# Antibody Fv variants against 2'-deoxynucleoside 5'-phosphate N-hydrolase 1

Target, from the Parcubacteria group: MKKKLYIGCALTNIPVDKRKILLEMIVKIKKELSNHFEILEFLGVDDLGTDRPFSPREIYNFDIKECLMKTDYFLAICDYPALGLGYEIATAVEKRGIPVLALAHKDSKVSRCIVGIDHPNFHFMYYDSVEDIIEKTFKTLTN

Starting Fv: VH: QVQLVQSGAEVKKPGASVKVSCKASGYTFTDHKIHWVRQAPGQGLEWMGYIDPKTGETKYNEKFRGKATMTSDTSASTAYMELSSLRSDDTAVYYCAREGRISSAMDYWGQGTTVTVSS VL: DIVMTQSPSTLSASVGDRVTITCKASQDIFMLLAWYQQKPGKAPKLLISDADYLESGVPSRFSGSGSGTEFTLTISSLQPDDFATYFCQQYKKWHITFGQGTKLEIK

Structure prediction before any mutation:
């Protein structure tokens, strides 16, 4: 059975054009990584066979209970700040103790509290392309 | 405290219409959809549809399209459900219920309105 | 439409018993399921939302579990006040559907 990978990313409250670029990047990442991982797909905006928006508890249940609490690995795309992503990182590192790779675009400013996390299961790196994300994910999480 | 108070029981003849009211209090009326649920004597719960008081959007169970009309009056914090061309098999208890904001379950219900259709 | 099927239709049990009621969905509804209690002549009362979240004021002997297509409502130690009919409801889609109900009779 393939190991499970959850990908967390801030998608709310960012400019529409930047959100579109970020979504296209995540689609590419999921496609490339699905050969080695079972990708958990509950991002709160995907078509999950529902025809209505999710409420706050439903989002929590999908992202935390169905994804983060069940995943073997967590890949966090930290290009933009979000309280939800911070909560997911903390839960993965401190509560679950699973391998976490946090990546940010080389031009991004990331909270020093995140960059400075000092746990053996946590790794922070900058990336400059989708191909770089994929390479770093394999090197960091499959070993 | 959240409360939904429905209008009283109705006895109608076949072919008539009835309008059931559901007055909300204790919360911001436009923040929550109002669902209508019917229960025929000795039967289970059957969803009829909802209205979103904020937008006026309605969705109907196909079974009740053309039979039921759901409206709301935001100034009175009241939802309405009108049944037209009544038949004896429309005899039932009709409930209004509020959809929650944190979870989408129906967290508060009206006391029900009995509609009896008899010749 | 998402069909919700409850079992059993009627259940007789004694005070103090552990009781389970099952609800099956015709498709994956994730955890988007609620349980309601209805006593004769009364409106339904929400017990559990999102499959396992116990609503405020509901006795702790009630619990819910399941995800996907199979769900259970459990009463850990049945009390006389628990005589009622129980309904499950899915809200994955805007077209809401209920299970047919389970009547719980106290011996």
């Amino acid at each position: 059975m393939k190991k499970k990978l959850y990908i967390g990313c801030a998608l709310t409250n960012i400019p529409v054009d930047k959100r579109k670029i970020l979504l296209e990047m995540i689609v590419k990442i999921k496609k490339e990584l699905s050969n080695h991982f079972e990708i958990l797909e509950f991002l709160g905006v995907d078509d999950l066979g529902t025809d209505r928006p999710f409420s706050p508890r439903e989002i929590y249940n999908f992202d935390i209970k169905e994804c983060l609490m069940k995943t073997d690995y967590f890949l966090a795309i930290c290009d933009y700040p979000a309280l939800g992503l911070g909560y997911e990182i903390a839960t993965a590192v401190e509560k679950r103790g699973i391998p976490v790779l946090a990546l940010a675009h080389k031009d991004s400013k990331v909270s020093r509290c995140i960059v400075g996390i000092d746990h053996p299961n946590f790794h922070f790196m900058y990336y400059d392309s989708v191909e770089d994300i994929i390479e770093k994910t394999f090197k960091t999480l499959t070993n | 405290q959240v409360q939904l108070v429905q209008s009283g029981a109705e006895v109608k003849k076949p072919g008539a219409s009835v309008k059931v009211s559901c007055k909300a209090s204790g919360y911001t009326f436009t923040d929550h959809k109002i669902h209508w649920v019917r229960q025929a004597p000795g039967q289970g719960l059957e969803w009829m549809g909802y209205i979103d008081p904020k937008t006026g959007e309605t969705k109907y169970n196909e079974k009740f399209r053309g039979k039921a009309t759901m409206t709301s009056d935001t100034s009175a914090s009241t939802a309405y459900m009108e049944l037209s061309s009544l038949r004896s098999d429309d005899t039932a208890v009709y409930y209004c219920a509020r959809e929650g904001r944190i979870s989408s379950a129906m967290d508060y219900w009206g006391q029900g309105t009995t509609v009896t259709v008899s010749s | 439409d998402i069909v919700m099927t409850q079992s059993p239709s009627t259940l007789s049990a004694s005070v103090g018993d552990r009781v389970t009621i099952t609800c099956k969905a015709s498709q994956d509804i994730f955890m988007l399921l609620a349980w309601y209690q209805q006593k004769p002549g009364k409106a339904p009362k929400l017990l559990i939302s999102d499959a396992d979240y116990l609503e405020s004021g509901v006795p702790s002997r009630f619990s819910g579990s399941g995800s996907g297509t199979e769900f259970t409502l459990t009463i850990s130690s049945l009390q006389p006040d628990d005589f009622a009919t129980y309904f499950c409801q899915q809200y994955k889609k805007w077209h809401i559907t209920f299970g047919q109900g389970t009547k719980l009779e106290i011996k």

The site on the target is a loop, L48 to S55, followed by a helical stretch presenting R57, E58, N61, F62, K65 and E66. Light-chain CDR-L3 lies along the loop, CDR-L1 and CDR-L2 mainly face the helix, and heavy-chain CDR-H3 meets the junction. Numbering is sequential along each chain.

All structures and binding outcomes here are in silico predictions, not measurements. Each round modifies the working design, the best variant so far.

## Round 1: light-chain Y91F and K92F

For the Y91F/K92F variant, predicted binding strength shrinks. Beforehand, the backbones of these CDR-L3 residues hydrogen-bond to target R52 and T50. Phenylalanine could keep such bonds, but the variant has no reliable pose, so contacts cannot explain the drop.

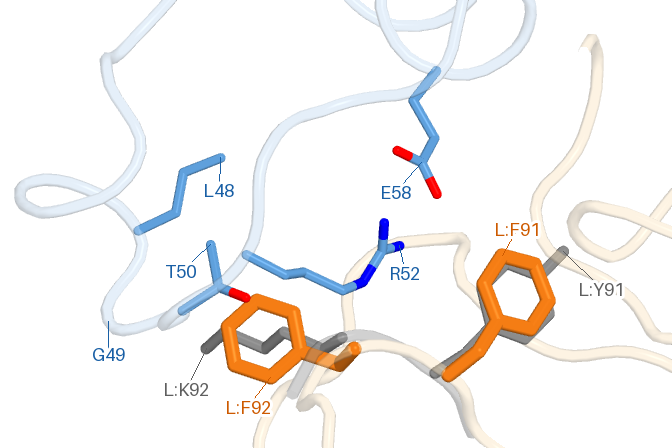
Light-chain Y91F and K92F (old side chains gray, new orange) beside target L48, G49, T50, R52 and E58 (blue). Throughout, dashed lines are the polar contacts of just the one model drawn; only those that persist from model to model count as bonds in the text.

## Round 2: heavy-chain S104A, light-chain M31F

The S104A/M31F variant is predicted to be a far weaker binder than the working design. Heavy-chain S104 hydrogen-bonds to target R52 and E58, while light-chain M31 rests against target E58, N61 and F62. The new contacts are uncertain; the lost hydroxyl or the rigid ring could be responsible.

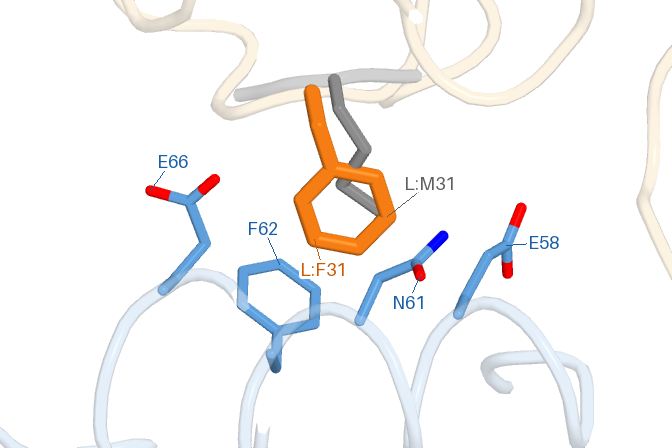
Light-chain M31F with target E58, N61, F62 and E66.

## Round 3: heavy-chain I102V, light-chain L32S

Applied to the working design, I102V with L32S favors predicted binding, and both carry forward. Heavy-chain V102 keeps isoleucine's backbone bond and packing with target R57 but loses the bond to S55. Light-chain S32 trades leucine's packing against target F54 and E58 for a hydrogen bond to E58, plausibly a better match for a carboxylate.

Nearby, heavy-chain S104 releases target E58, and light-chain F30 leaves target L48 and gains N61 and E66. Neither replacement can be credited alone.

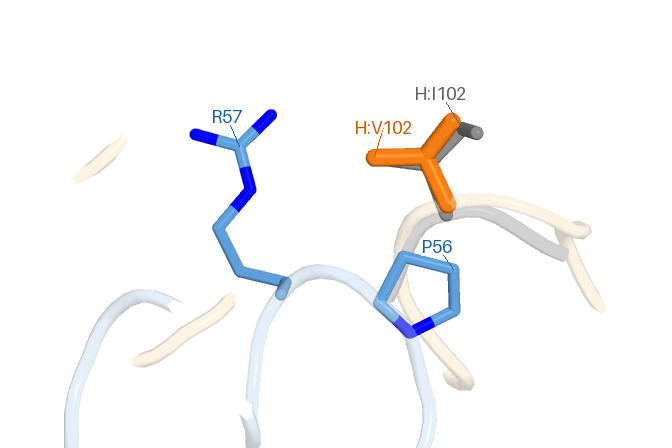
Heavy-chain I102V with target P56 and R57.

## Round 4: heavy-chain V102T, light-chain F30Y

Benchmarked against the working design, V102T/F30Y ranks far lower for predicted binding. Both replacements put a hydroxyl on a nonpolar contact: heavy-chain V102 lies against target R57, and light-chain F30 against target N61, F62 and E66. Burying polar groups may be costly, though no dependable pose confirms this.

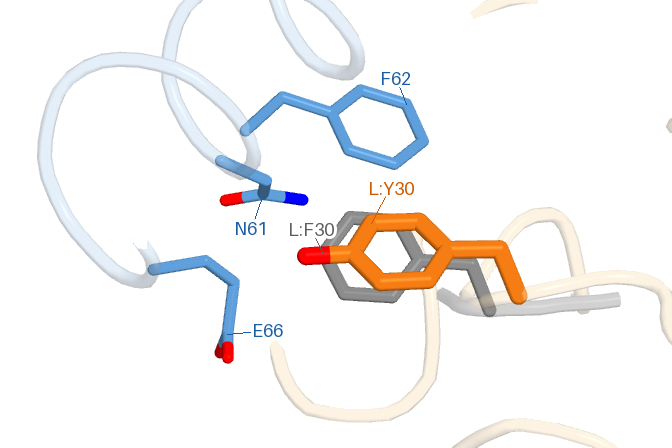
Light-chain F30Y with target N61, F62 and E66.

## Round 5: heavy-chain R101Q, light-chain F30H

Consider R101Q with F30H: predicted affinity is sharply lowered. Heavy-chain R101 only grazes target P56, so the likelier cause is the smaller, more polar light-chain H30 replacing a phenyl ring beside target F62. The variant's placement is unresolved, and the lost arginine charge could also matter.

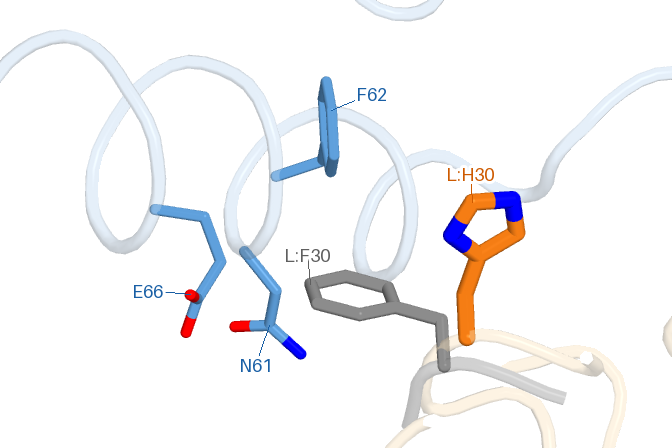
Light-chain F30H with target N61, F62 and E66.

## Round 6: light-chain F30L, S32T and D50E

For the F30L/S32T/D50E variant, computed binding strength shrinks greatly. Light-chain L30 touches target L48 instead of the helix, and light-chain T32 contacts target E58 without serine's hydrogen bond. Light-chain E50 retains contact with target R57 and bonds to N61, but also brings its negative charge against E58, which probably repels it.

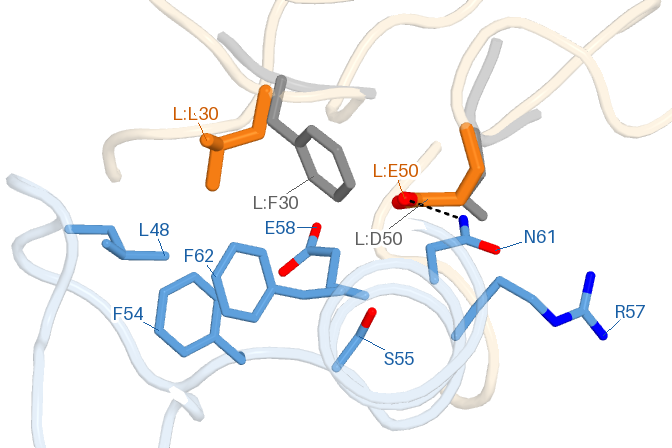
Light-chain D50E and F30L with target L48, R57, E58, N61 and F62.

## Round 7: light-chain M31F and I96S

The M31F/I96S variant is a weaker predicted binder than the working design. Light-chain F31 keeps methionine's contact with target N61 and adds E66, while light-chain F30 loses both, suggesting that the rings compete for one surface. Light-chain position 96 makes no lasting target contact as either residue.

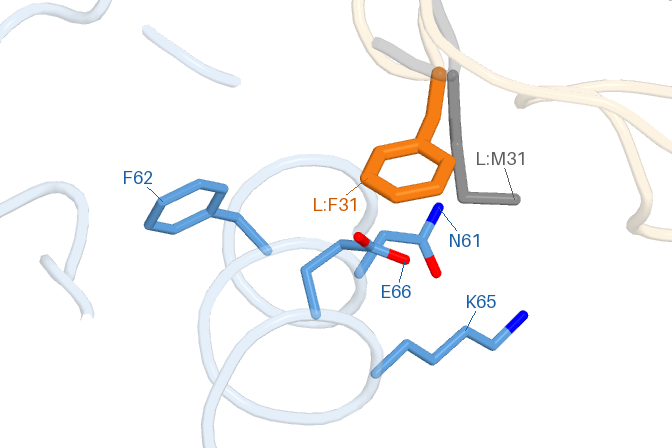
Light-chain M31F with target N61, F62, K65 and E66.

## Round 8: light-chain M31Y and S32R

Applied to the working design, M31Y with S32R strongly disfavors modelled binding. Light-chain M31 touches target N61, and light-chain S32 bonds to target E58. Arginine could in principle pair with that glutamate, but no clear pose emerges; two bulkier neighbours may crowd CDR-L1.

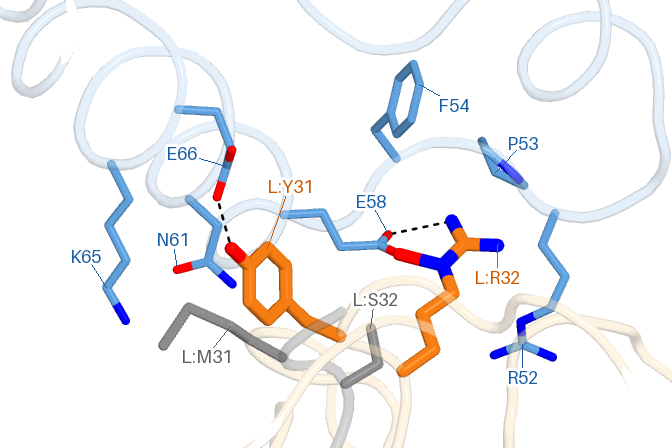
Light-chain M31Y and S32R with target R52, F54, E58, N61 and E66.

## Round 9: heavy-chain V102F, light-chain D50G and K93E

Against the working design, V102F/D50G/K93E ranks far lower for predicted binding. Heavy-chain V102 and light-chain D50 both contact target R57; one grows and the other loses its side chain. Light-chain K93E reverses a charge beside target D51, inviting repulsion. Without a trustworthy pose, these causes remain conjecture.

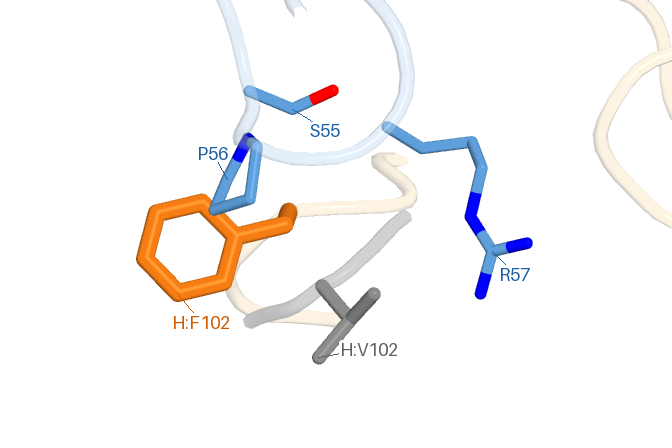
Heavy-chain V102F, laid onto the working design's pose, with target S55, P56 and R57.

## Round 10: light-chain F30K and K93P

Consider F30K with K93P: expected affinity is greatly lowered. Lysine puts a charge where a ring meets target F62. Proline replaces the lysine beside target D51 and may distort CDR-L3, whose backbone bonds to the target loop. The resulting contacts are uncertain.

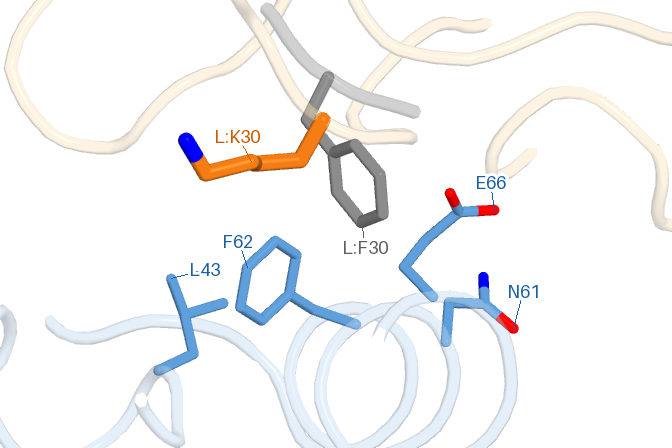
Light-chain F30K with target L43, N61, F62 and E66.

## Round 11: heavy-chain R101P, light-chain Y91M

For the R101P/Y91M variant, predicted binding strength grows, making it the working design. Heavy-chain P101 grazes target P56 as arginine does, and light-chain M91 keeps the backbone bond to target R52. Light-chain D50 now sits near the like-charged target E58. These contacts do not explain the gain.

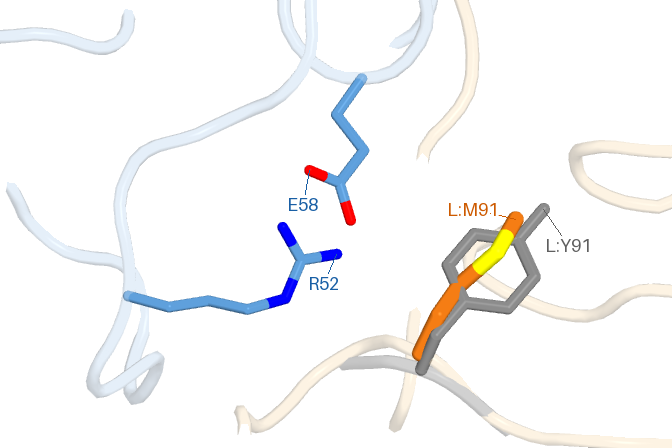
Light-chain Y91M with target R52 and E58.

## Round 12: light-chain D50Y and W94Q

The D50Y/W94Q variant is predicted to bind far more weakly than the working design. Light-chain W94 lies against target D51 and R52 and hydrogen-bonds to D51; glutamine probably cannot replace that broad surface. Tyrosine removes the charge near target E58 but adds bulk beside R57. The variant cannot be placed reliably.

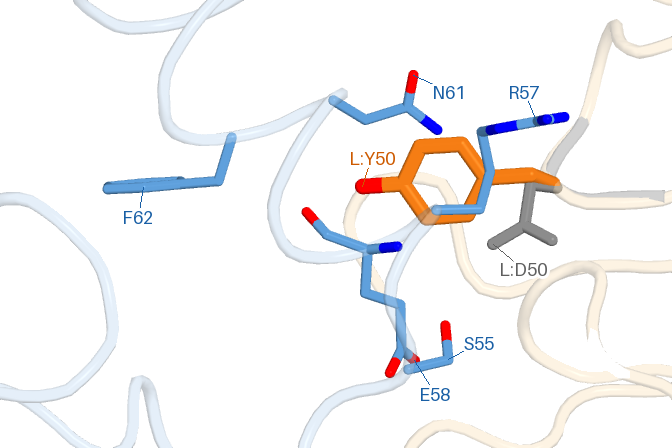
Light-chain D50Y, laid onto the working design's pose, with target R57, E58 and N61.

## Round 13: light-chain F30N, S32N and K92T

Applied together, F30N, S32N and K92T strongly disfavor predicted binding. They replace the ring on the target helix, the serine bonded to target E58, and the lysine bonded to the backbone of target L48. The new arrangement is unresolved, and any of these changes could contribute.

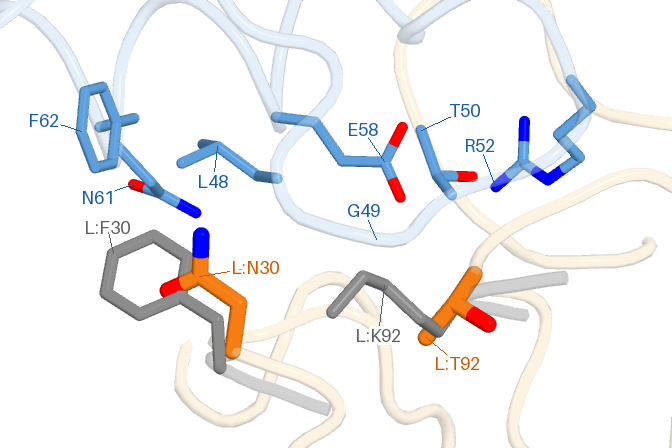
Light-chain F30N and K92T, laid onto the working design's pose, with target L48, T50, N61 and F62.

## Round 14: heavy-chain S104A, light-chain M31F

Benchmarked against the current working design, S104A/M31F ranks lower for predicted binding, a milder loss than in round 2. Heavy-chain A104 loses the hydrogen bond to target R52 and only brushes R52 and S55. Light-chain F31 adds target E66 to its N61 contact, apparently without compensating.

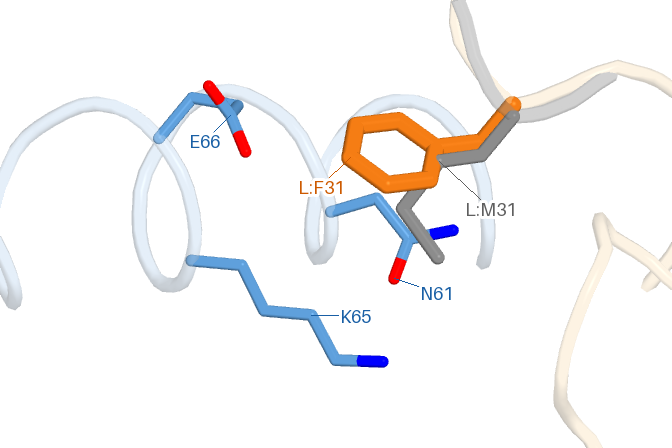
Light-chain M31F with target N61, K65 and E66.

## Round 15: light-chain F30L and D50E

Consider F30L with D50E: computed affinity is sharply lowered. Leucine removes the ring from target N61, F62 and E66, and glutamate lengthens an acid already near target E58. No reliable pose results, but the pair fares badly with light-chain S32 intact, suggesting that round 6's loss does not require S32T.

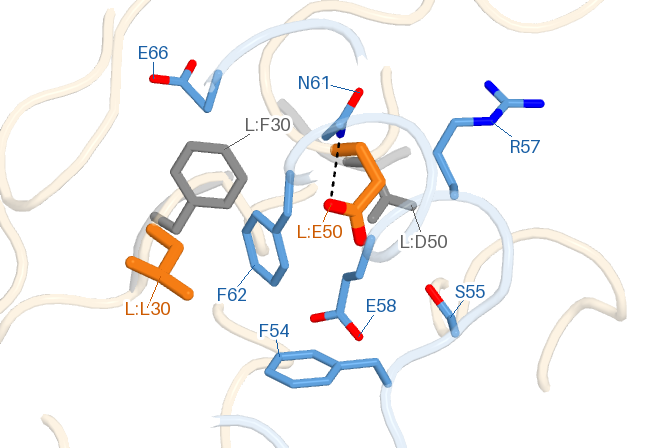
Light-chain F30L and D50E with target R57, E58, N61, F62 and E66.

## Round 16: heavy-chain P101R, light-chain M91F and K92F

For the P101R/M91F/K92F variant, predicted binding strength grows, and all three are kept. Light-chain F91 retains the backbone bond to target R52 and adds packing against E58. Light-chain F92 gives up lysine's bond to target L48 but spreads across L48, G49, T50 and F54, keeping its backbone bond to T50. Heavy-chain position 101 still only grazes target P56. Elsewhere, heavy-chain V102 bonds to target S55, and light-chain M31 reaches target K65.

The same phenylalanines lower predicted binding in round 1. That variant differs from this one only in lacking heavy-chain I102V and light-chain L32S, so the pair's value depends on one or both. Perhaps removing the leucine frees room beside target F54.

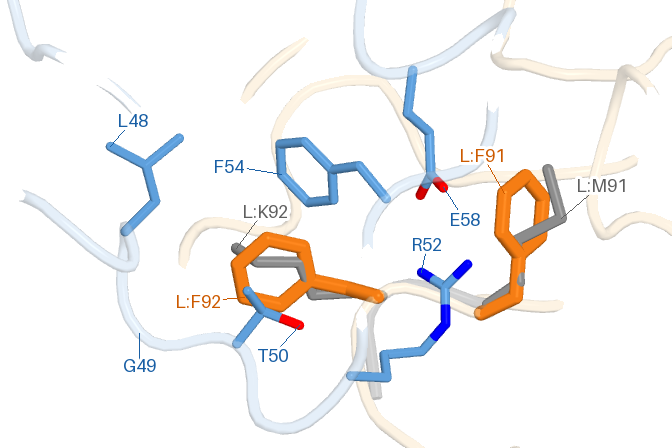
Light-chain M91F and K92F with target L48, G49, T50, R52, F54 and E58.

## Final design: heavy-chain I102V, light-chain L32S, Y91F and K92F

The round 16 variant is the best overall, ranking far above the start for predicted binding, with a confidently modelled interface.

Final Fv: VH: QVQLVQSGAEVKKPGASVKVSCKASGYTFTDHKIHWVRQAPGQGLEWMGYIDPKTGETKYNEKFRGKATMTSDTSASTAYMELSSLRSDDTAVYYCAREGRVSSAMDYWGQGTTVTVSS VL: DIVMTQSPSTLSASVGDRVTITCKASQDIFMSLAWYQQKPGKAPKLLISDADYLESGVPSRFSGSGSGTEFTLTISSLQPDDFATYFCQQFFKWHITFGQGTKLEIK

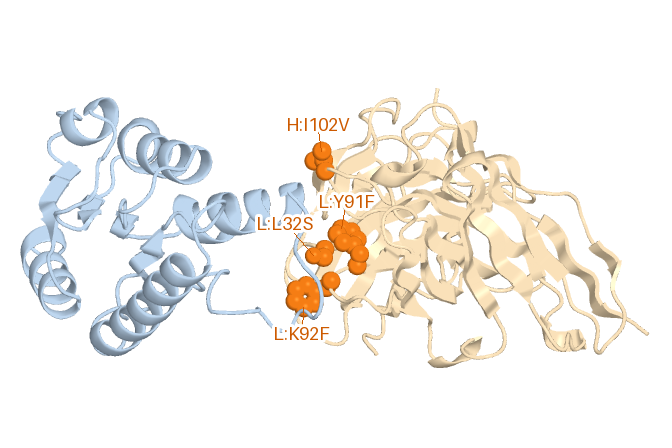
The final complex, with the target pale blue, the Fv pale orange and side chains that differ from the start as orange spheres.

## What the target wants

Along the target loop, the predictions favor CDR-L3 backbone bonds to T50, D51 and R52, supported by aromatic light-chain F91, F92 and W94. The two phenylalanines are favored in combination with a small hydrogen-bonding light-chain S32 at target E58 and a compact, nonpolar heavy-chain V102 at target R57. The best design also keeps heavy-chain S104's hydroxyl at target R52 and light-chain K93 beside target D51.

On the helix, the predictions favor light-chain F30 against target N61, F62 and E66, with flexible light-chain M31 alongside. Light-chain D52's salt bridge to target K65 and light-chain Y53's contact with target R57 persist but are untested.

In the light chain, the predictions argue against replacing F30, placing a ring at 31, enlarging S32, or exchanging D50, particularly for a longer acid near target E58. Every round combines replacements, so these preferences for individual positions are inferences.